# Nanobody variants against a Rhodobacterales GIY-YIG nuclease family protein

An aspartate on a helix of the target, a GIY-YIG nuclease family protein from Rhodobacterales, marked the spot where the starting nanobody's CDR1 and CDR2 loops converged. All structures and binding effects described here are computational estimates that only experiments could confirm.

Target sequence: MAFYTYILTCHSNTATFIGVTGDLSKRVGRHKSGCGSEYTAKHNINKLVYFEAHDTLSQAFARERKLRRWRHALKDVLINDTNPSWSDLNPEASYA

Starting nanobody: EVQLVESGGGVVQPGGSLRLSCAASGFTTSDPSMYWYRQAAGIERELIARISPRLDTLYVDSVKGRFTISRDNSENTMYLQMNSLRAEDTGLYYCAKLSPLSFSRGYFIIWGQGTLVTVSS

Here is the predicted structure of the unmutated complex.
């Protein structure tokens, strides 16, 4: 069972949210419906631009804390390295 | 499978220099960016430098001007030249890269085992 650290952005790619979940599809769906958090709903932050898997919840939270301390430019570099089009990623496997 | 092996750590006096190496093995040439992290006692592992496949570099402020990251694309090796070392640079130095998950647009992080740098004064 994997735990995920993920980054959401708004449409303009200017505001970010970093979260952790054991069920990425469910959690992203809640953000897209406006039921994920008050902050993401208010700012329309619901585009999934990056996610990574960890073996434990503790590892996923440690990564979340590290990413939250990064300047915006460092987070941009991470996203550009992995998702240069800043596409809205499908959290499910590519064949579904 | 990809493995990262750091080397070049040691004991050095303040103001001295060290060159760290990170060799990637079990890996083909379509490389993503590679990163150096540092872990000092009592502190979480922190990013210090990144280099892209196109050799674009990024440094955190605490090492900018003193450290130089480079890579040899033909040898799958990344380097960190550390000059003007200070006591606060003491720690375990790790190289890292992101690896794509199978059948997913997500990633996982591959870490080396670390190489110890001690700056004693």
């Amino acid at each position: 069972m994997a735990f995920y650290t993920y980054i959401l952005t708004c449409h303009s790619n200017t505001a970010t949210f970093i979260g952790v979940t054991g069920d990425l599809s469910k959690r992203v769906g809640r953000h897209k419906s406006g039921c994920g958090s008050e902050y993401t709903a208010k700012h329309n932050i619901n585009k999934l631009v990056y996610f990574e898997a960890h073996d434990t919840l503790s590892q996923a939270f440690a990564r979340e804390r590290k990413l939250r301390r990064w300047r915006h430019a460092l987070k941009d570099v991470l996203i550009n390295d992995t998702n240069p089009s800043w596409s809205d990623l499908n959290p499910e496997a590519s064949y579904a | 499978e990809v493995q990262l092996v750091e080397s070049g750590g040691g004991v050095v006096q303040p103001g001295g220099s060290l060159r760290l190496s990170c060799a990637a093995s079990g890996f083909t040439t379509s490389d993503p960016s590679m990163y150096w992290y540092r872990q000092a006692a009592g502190i979480e592992r922190e990013l210090i430098a990144r280099i892209s496949p196109r050799l674009d570099t990024l440094y955190v402020d605490s090492v900018k001007g003193r450290f130089t990251i480079s890579r040899d694309n033909s040898e799958n090796t990344m380097y960190l030249q550390m000059n003007s070392l200070r006591a606060e640079d003491t720690g375990l130095y790790y190289c890292a890269k992101l690896s794509p998950l199978s059948f997913s647009r997500g990633y996982f992080i591959i870490w080396g085992q670390g190489t110890l740098v001690t700056v004693s004064s």

That aspartate, Asp81, accepted hydrogen bonds from nanobody Ser33 and Tyr35 and formed a salt bridge with nanobody Arg50. CDR3 paired with the target strand carrying Phe51 and Ala53, while the framework met a basic stretch of the target from Arg63 to Arg69.

Numbering runs sequentially along each chain and follows no antibody scheme. All mutations were in the nanobody, and each trial was built on and compared with the reference, meaning the best design up to that point.

## Trial 1: p.Leu101Val

Leu101 in CDR3, which rested against target Ala53, was shortened to valine. The mutation was predicted to be strongly deleterious, and the starting design remained the reference. No reliable binding pose emerged. Valine branches close to the backbone and may have lacked the reach to cover Ala53.

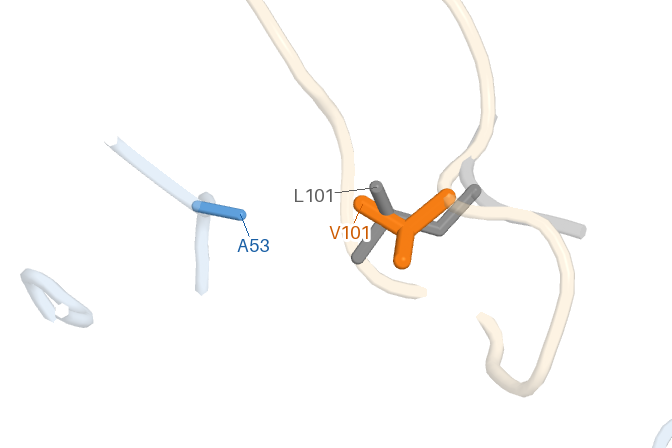
The p.Leu101Val site beside target Ala53, with the old side chain gray, the new one orange and target residues blue. Each close-up shows one of several predicted models, with close polar atoms joined by dashes; a bond that most other predictions lack is treated as absent in the text.

## Trial 2: p.Gly106Leu

Leucine replaced Gly106, a CDR3 residue that grazed target Phe51. This was predicted to be highly deleterious and was discarded. The nanobody could no longer be placed with confidence, perhaps because a side chain here crowded the strand pairing made by its neighbour, Tyr107.

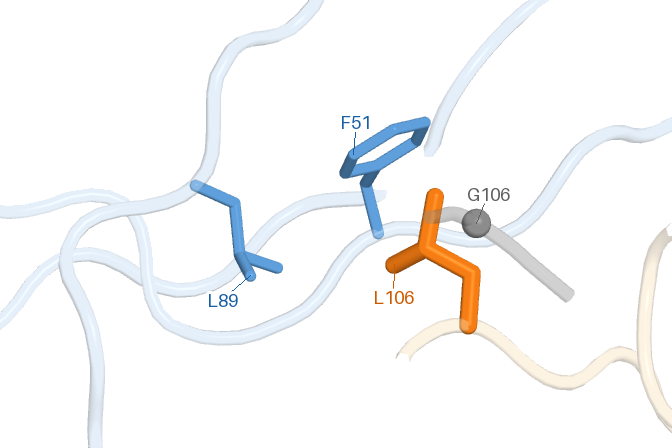
The p.Gly106Leu variant laid onto the earlier design's pose, with target Phe51 and Leu89.

## Trial 3: p.Phe103Trp

Phe103 in CDR3 brushed target Ala93 and Ser94 and was enlarged to tryptophan. The change was predicted to be neutral, so the reference stood. Tryptophan skimmed the same residues and target Tyr4, suggesting that the larger ring found no snug place to settle.

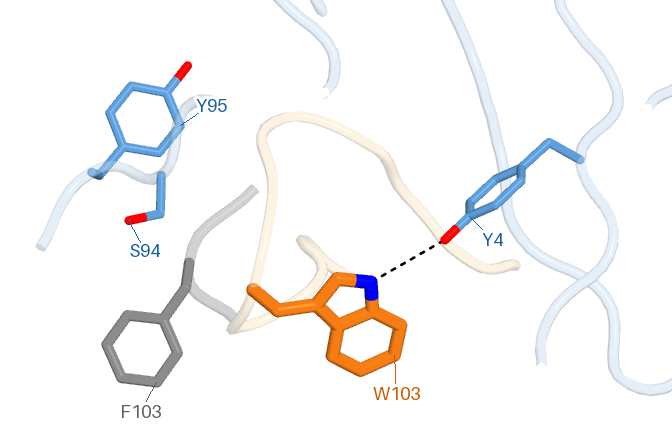
The p.Phe103Trp site with target Tyr4, Ser94 and Tyr95.

## Trial 4: p.Leu101Trp

Tryptophan took the place of Leu101, the CDR3 partner of target Ala53. Predicted to be strongly deleterious, it was not kept. The complex had no dependable arrangement, and the rigid double ring was probably too bulky for the space leucine had filled.

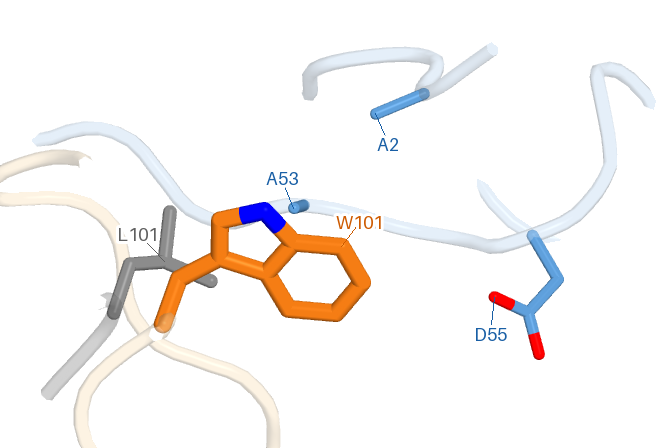
The p.Leu101Trp site with target Ala2, Ala53 and Asp55.

## Trial 5: p.Phe103Arg

Phe103, in faint contact with target Ala93 and Ser94, became arginine. The mutation was predicted to be beneficial, and this variant became the reference. Arg103 packed against target Ser94. A flexible side chain with a polar tip may have suited this loop near the target's C terminus better than either aromatic ring.

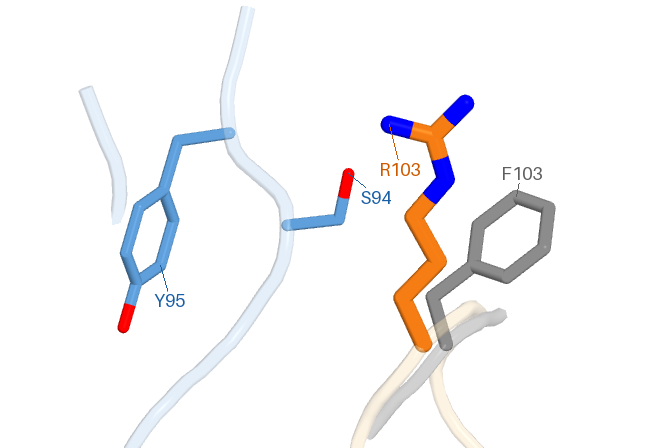
The p.Phe103Arg site with target Ser94 and Tyr95.

## Trial 6: p.Leu98Ile

Leu98 in CDR3, which lightly touched target Tyr50, Leu78 and Thr82, was exchanged for its isomer isoleucine. The swap was predicted to be severely deleterious, and leucine stayed. No convincing pose remained. Such light contacts hardly explain the loss, although moving the branch nearer the backbone may have distorted the base of CDR3.

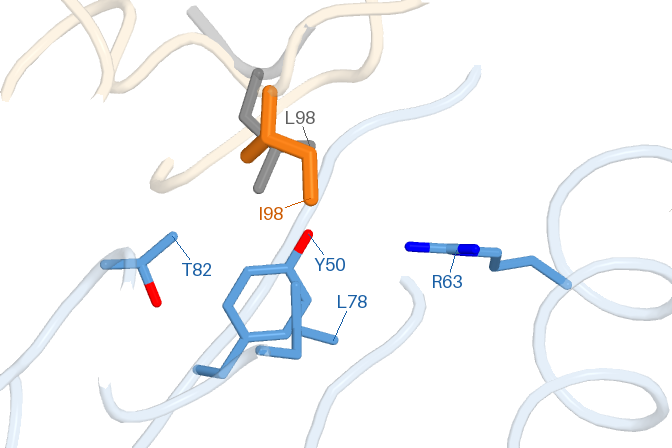
The p.Leu98Ile variant laid onto the earlier design's pose, with target Tyr50, Arg63, Leu78 and Thr82.

## Trial 7: p.Arg50Asp/p.Tyr107Phe

Aspartate replaced CDR2 Arg50, which lay against target Val77 and formed the salt bridge to Asp81. Phenylalanine replaced CDR3 Tyr107, which paired backbone to backbone with target Phe51 and Ala53, and both packed against target Thr82 and hydrogen-bonded to its backbone. The pair was predicted to be strongly deleterious and was dropped.

The binding mode became uncertain. Asp50 would be expected to repel target Asp81, and phenylalanine lacks the hydroxyl that probably bonded to Thr82. Either mutation, or both, could have been responsible.

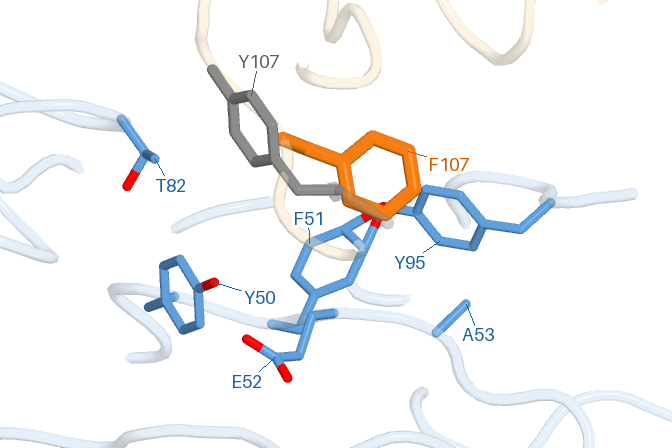
The p.Tyr107Phe site with target Tyr50, Phe51, Glu52, Ala53, Thr82 and Tyr95.

## Trial 8: p.Phe108His

Histidine was substituted for CDR3 Phe108, which only just reached target Ala53. This was predicted to be neutral and was not adopted. His108 made the same marginal contact, so neither ring appeared to contribute much to the interface.

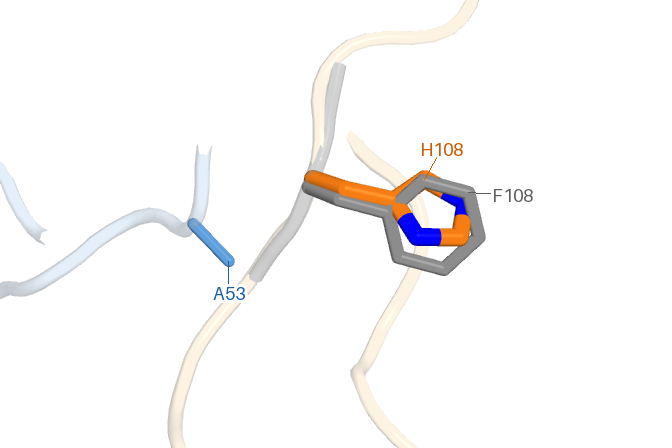
The p.Phe108His site with target Ala53.

## Trial 9: p.Leu101Gly

Glycine at position 101 removed the leucine side chain that covered target Ala53. The effect was predicted to be highly deleterious, leaving the reference unchanged. No trustworthy complex was obtained. Together with the valine and tryptophan results, this suggested a need for leucine's particular size and shape.

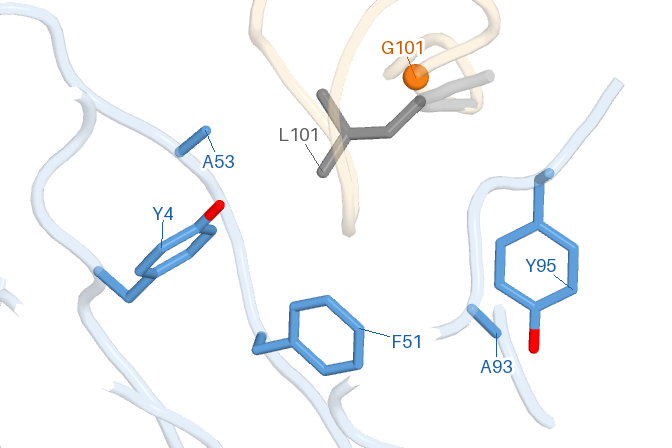
The p.Leu101Gly site with target Tyr4, Phe51, Ala53, Ala93 and Tyr95.

## Trial 10: p.Ser33Ala/p.Arg105Gly

Ser33 in CDR1, hydrogen-bonded to target Asp81, became alanine, while Arg105 in CDR3, lying against target Leu89, became glycine. The combination was predicted to be neutral, and the reference was retained. Ala33 packed against Asp81 without the hydrogen bond, and Gly105 merely grazed target Phe51 and Leu89. Both changes may have been harmless, or their effects may have cancelled.

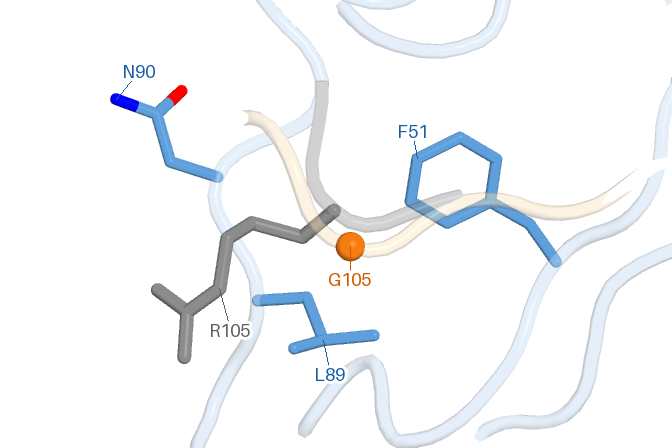
The p.Arg105Gly site with target Phe51, Leu89 and Asn90.

## Trial 11: p.Thr29Phe

Thr29 in CDR1, which had no persistent contact with the target, was changed to phenylalanine. Predicted to be beneficial, the mutation joined Arg103 in the reference. Phe29 made no lasting contact either, so the interface did not explain the gain. An effect on the shape of CDR1 was one possibility.

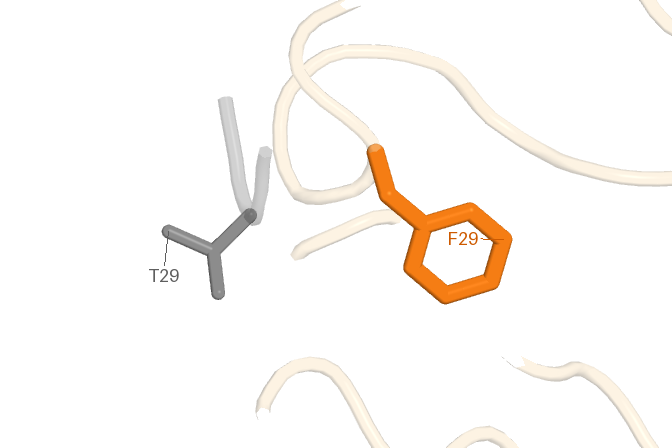
The p.Thr29Phe site, with the old nanobody laid onto the new pose and no target residue close enough to draw.

## Trial 12: p.Arg105Asn/p.Ile109Thr

Within CDR3, asparagine replaced Arg105, which leaned on target Leu89, and threonine replaced Ile109, which leaned on target Arg63. Together they were predicted to be deleterious, and neither was kept. Asn105 packed against target Phe51 and Leu89, whereas Thr109 had no stable partner. Lost nonpolar packing along the Arg63 side chain was a plausible cause, but position 105 could also have contributed.

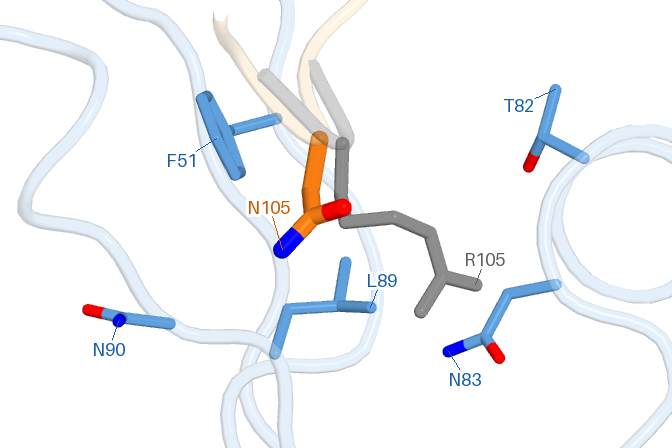
The p.Arg105Asn site with target Phe51, Thr82, Asn83, Leu89 and Asn90.

## Trial 13: p.Gly106Asp

Gly106, in glancing contact with target Phe51, became aspartate. This was predicted to be strongly deleterious, so glycine remained. As with leucine, no well-defined pose was found. The shared result for a charged and a nonpolar residue pointed to limited room, or to a backbone shape that favors glycine.

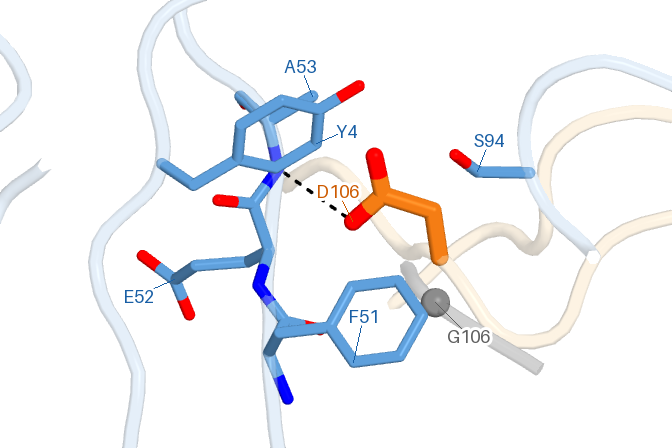
The p.Gly106Asp site with target Tyr4, Phe51, Glu52, Ala53 and Ser94.

## Trial 14: p.Leu101Phe/p.Tyr107Thr

Phenylalanine replaced Leu101 over target Ala53. Threonine replaced Tyr107, which packed against target Tyr50 and Thr82 and bonded to the backbones of Phe51, Ala53 and Thr82. The variant was predicted to be severely deleterious and was set aside.

Phe101 shifted to target Phe51 and Leu89. Thr107 kept the packing and the Phe51 bond but lost the bonds to Ala53 and Thr82. In the framework, Tyr37, Glu44 and Arg45 also lost their polar links to target Arg63, Arg65 and Lys66, respectively. The altered CDR3 may have tilted the whole nanobody, though neither mutation could be singled out.

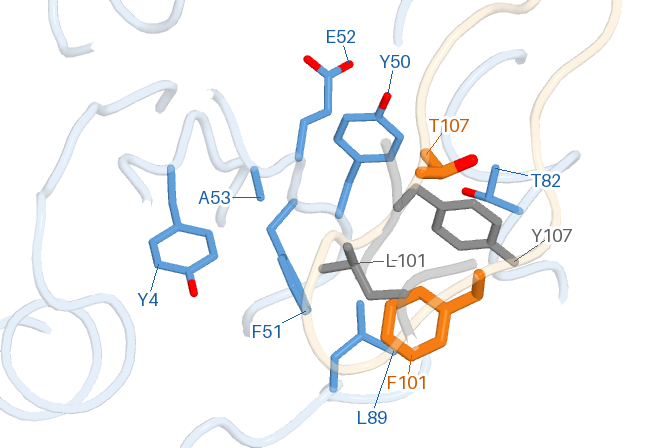
The p.Leu101Phe/p.Tyr107Thr sites with target Tyr4, Tyr50, Phe51, Glu52, Ala53, Thr82 and Leu89.

## Trial 15: p.Ser33Ala/p.Phe108Gln

Alanine replaced Ser33, a hydrogen-bond donor to target Asp81, and glutamine replaced Phe108, which skimmed target Ala53. The pair was predicted to be beneficial, and both entered the reference. Ala33 sat against Asp81, Gln108 still only brushed Ala53, and nanobody Ile109 picked up packing against target Glu52, a contact also seen in the starting design. CDR3 may have settled more closely on the strand, but neither mutation was tested alone.

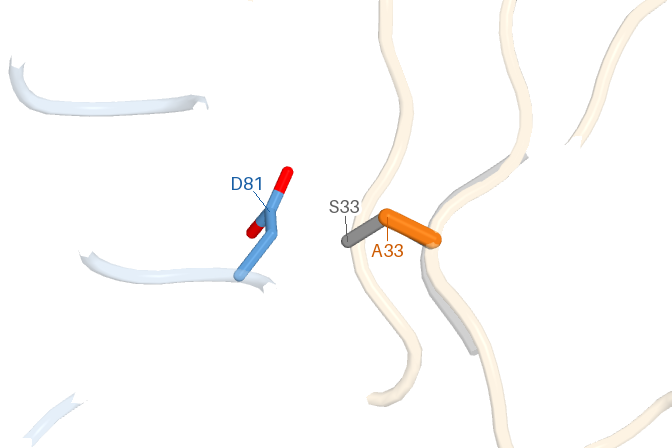
The p.Ser33Ala site with target Asp81.

## Trial 16: p.Leu55Gly

Leu55 in CDR2 had no consistent target contact and was reduced to glycine. The mutation was predicted to be neutral and was not carried forward. Gly55 likewise stayed clear of the target, suggesting that this position lay outside the interface.

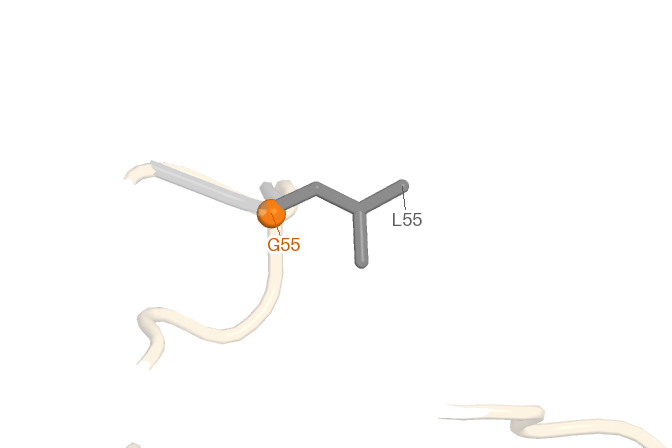
The p.Leu55Gly site, with no target residue near enough to draw.

## Trial 17: p.Pro32Tyr

Tyrosine replaced Pro32, a CDR1 residue without a regular partner on the target. With the change predicted to be neutral, the reference held. Tyr32 found no partner either, and nanobody Ile109 lost its packing against target Glu52, which implied that this contact was not decisive on its own.

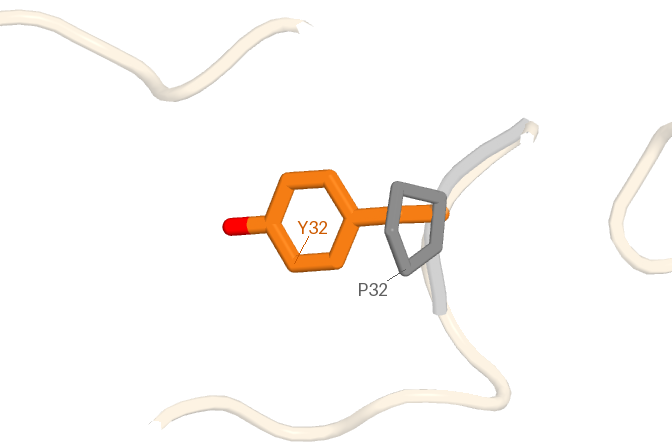
The p.Pro32Tyr site, with no target residue within drawing range.

## Trial 18: p.Arg105Val

Arg105, which in this reference lay across target Phe51 and Leu89, became valine. The substitution was predicted to be deleterious, and arginine stayed. Val105 packed against the same residues, and nanobody Leu98 gained packing against target Leu78, so the contacts did not account for the loss. Since glycine had been tolerated alongside p.Ser33Ala, valine's branching may have constrained the loop unfavorably.

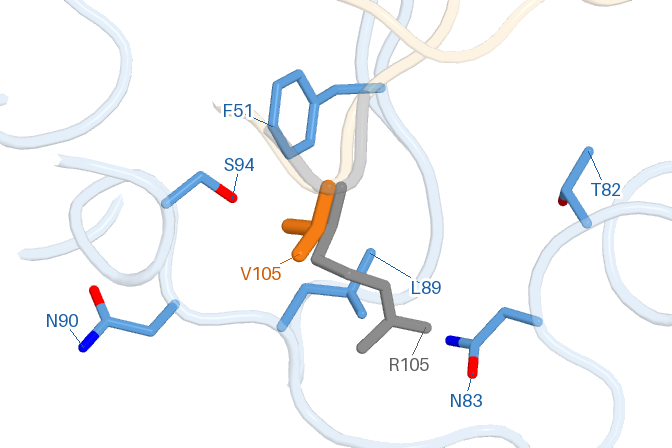
The p.Arg105Val site with target Phe51, Thr82, Asn83, Leu89, Asn90 and Ser94.

## The best design

The trial 15 variant, carrying p.Thr29Phe/p.Ser33Ala/p.Phe103Arg/p.Phe108Gln, ranked highest and was predicted to be far better than the starting design.

Final nanobody: EVQLVESGGGVVQPGGSLRLSCAASGFTFSDPAMYWYRQAAGIERELIARISPRLDTLYVDSVKGRFTISRDNSENTMYLQMNSLRAEDTGLYYCAKLSPLSRSRGYQIIWGQGTLVTVSS

In its confidently modelled complex, nanobody Arg103 lay against target Tyr95, and framework Asp61 formed a salt bridge with target Arg71.

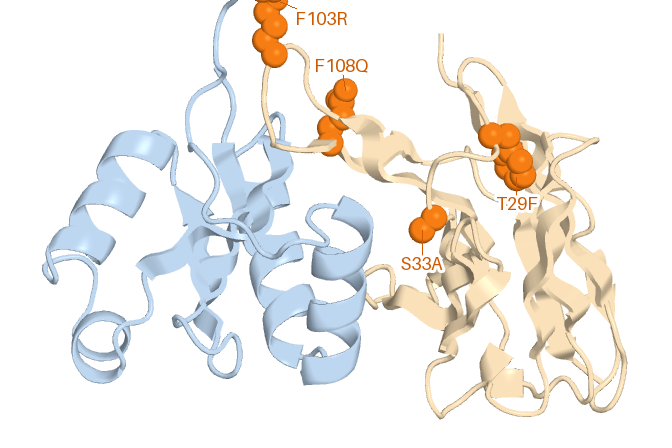
The whole final complex, with the target pale blue, the nanobody pale orange and side chains that differ from the start as orange spheres.

## What this target wants from a binder

The predictions favored a CDR3 that pairs with the target strand at Phe51 and Ala53. On the nanobody, that meant tyrosine at 107 to reach target Thr82, glycine at 106, and leucine at 98 and 101. Nonpolar Ile109 covered target Glu52 and Arg63, while long, flexible arginines suited positions 103 and 105.

Around target Asp81, the favored design offered a positive charge from Arg50 and a hydrogen bond from Tyr35, while the Ser33 hydroxyl was dispensable. Framework Tyr37, Glu44, Arg45 and Asp61 engaged the target's basic residues, and nanobody Leu47 and Leu58 covered target Trp70, Leu74 and Val77, although these six positions were never varied. Nanobody Phe29 was favored without direct contact, and Ala33 and Gln108 were favored as a pair.

The predictions argued against resizing Leu101, adding a side chain at 106, or placing isoleucine at 98 or valine at 105. With less certainty, because the evidence came from paired mutations, they also disfavored an acid at 50, replacement of Tyr107 and a small polar residue at 109.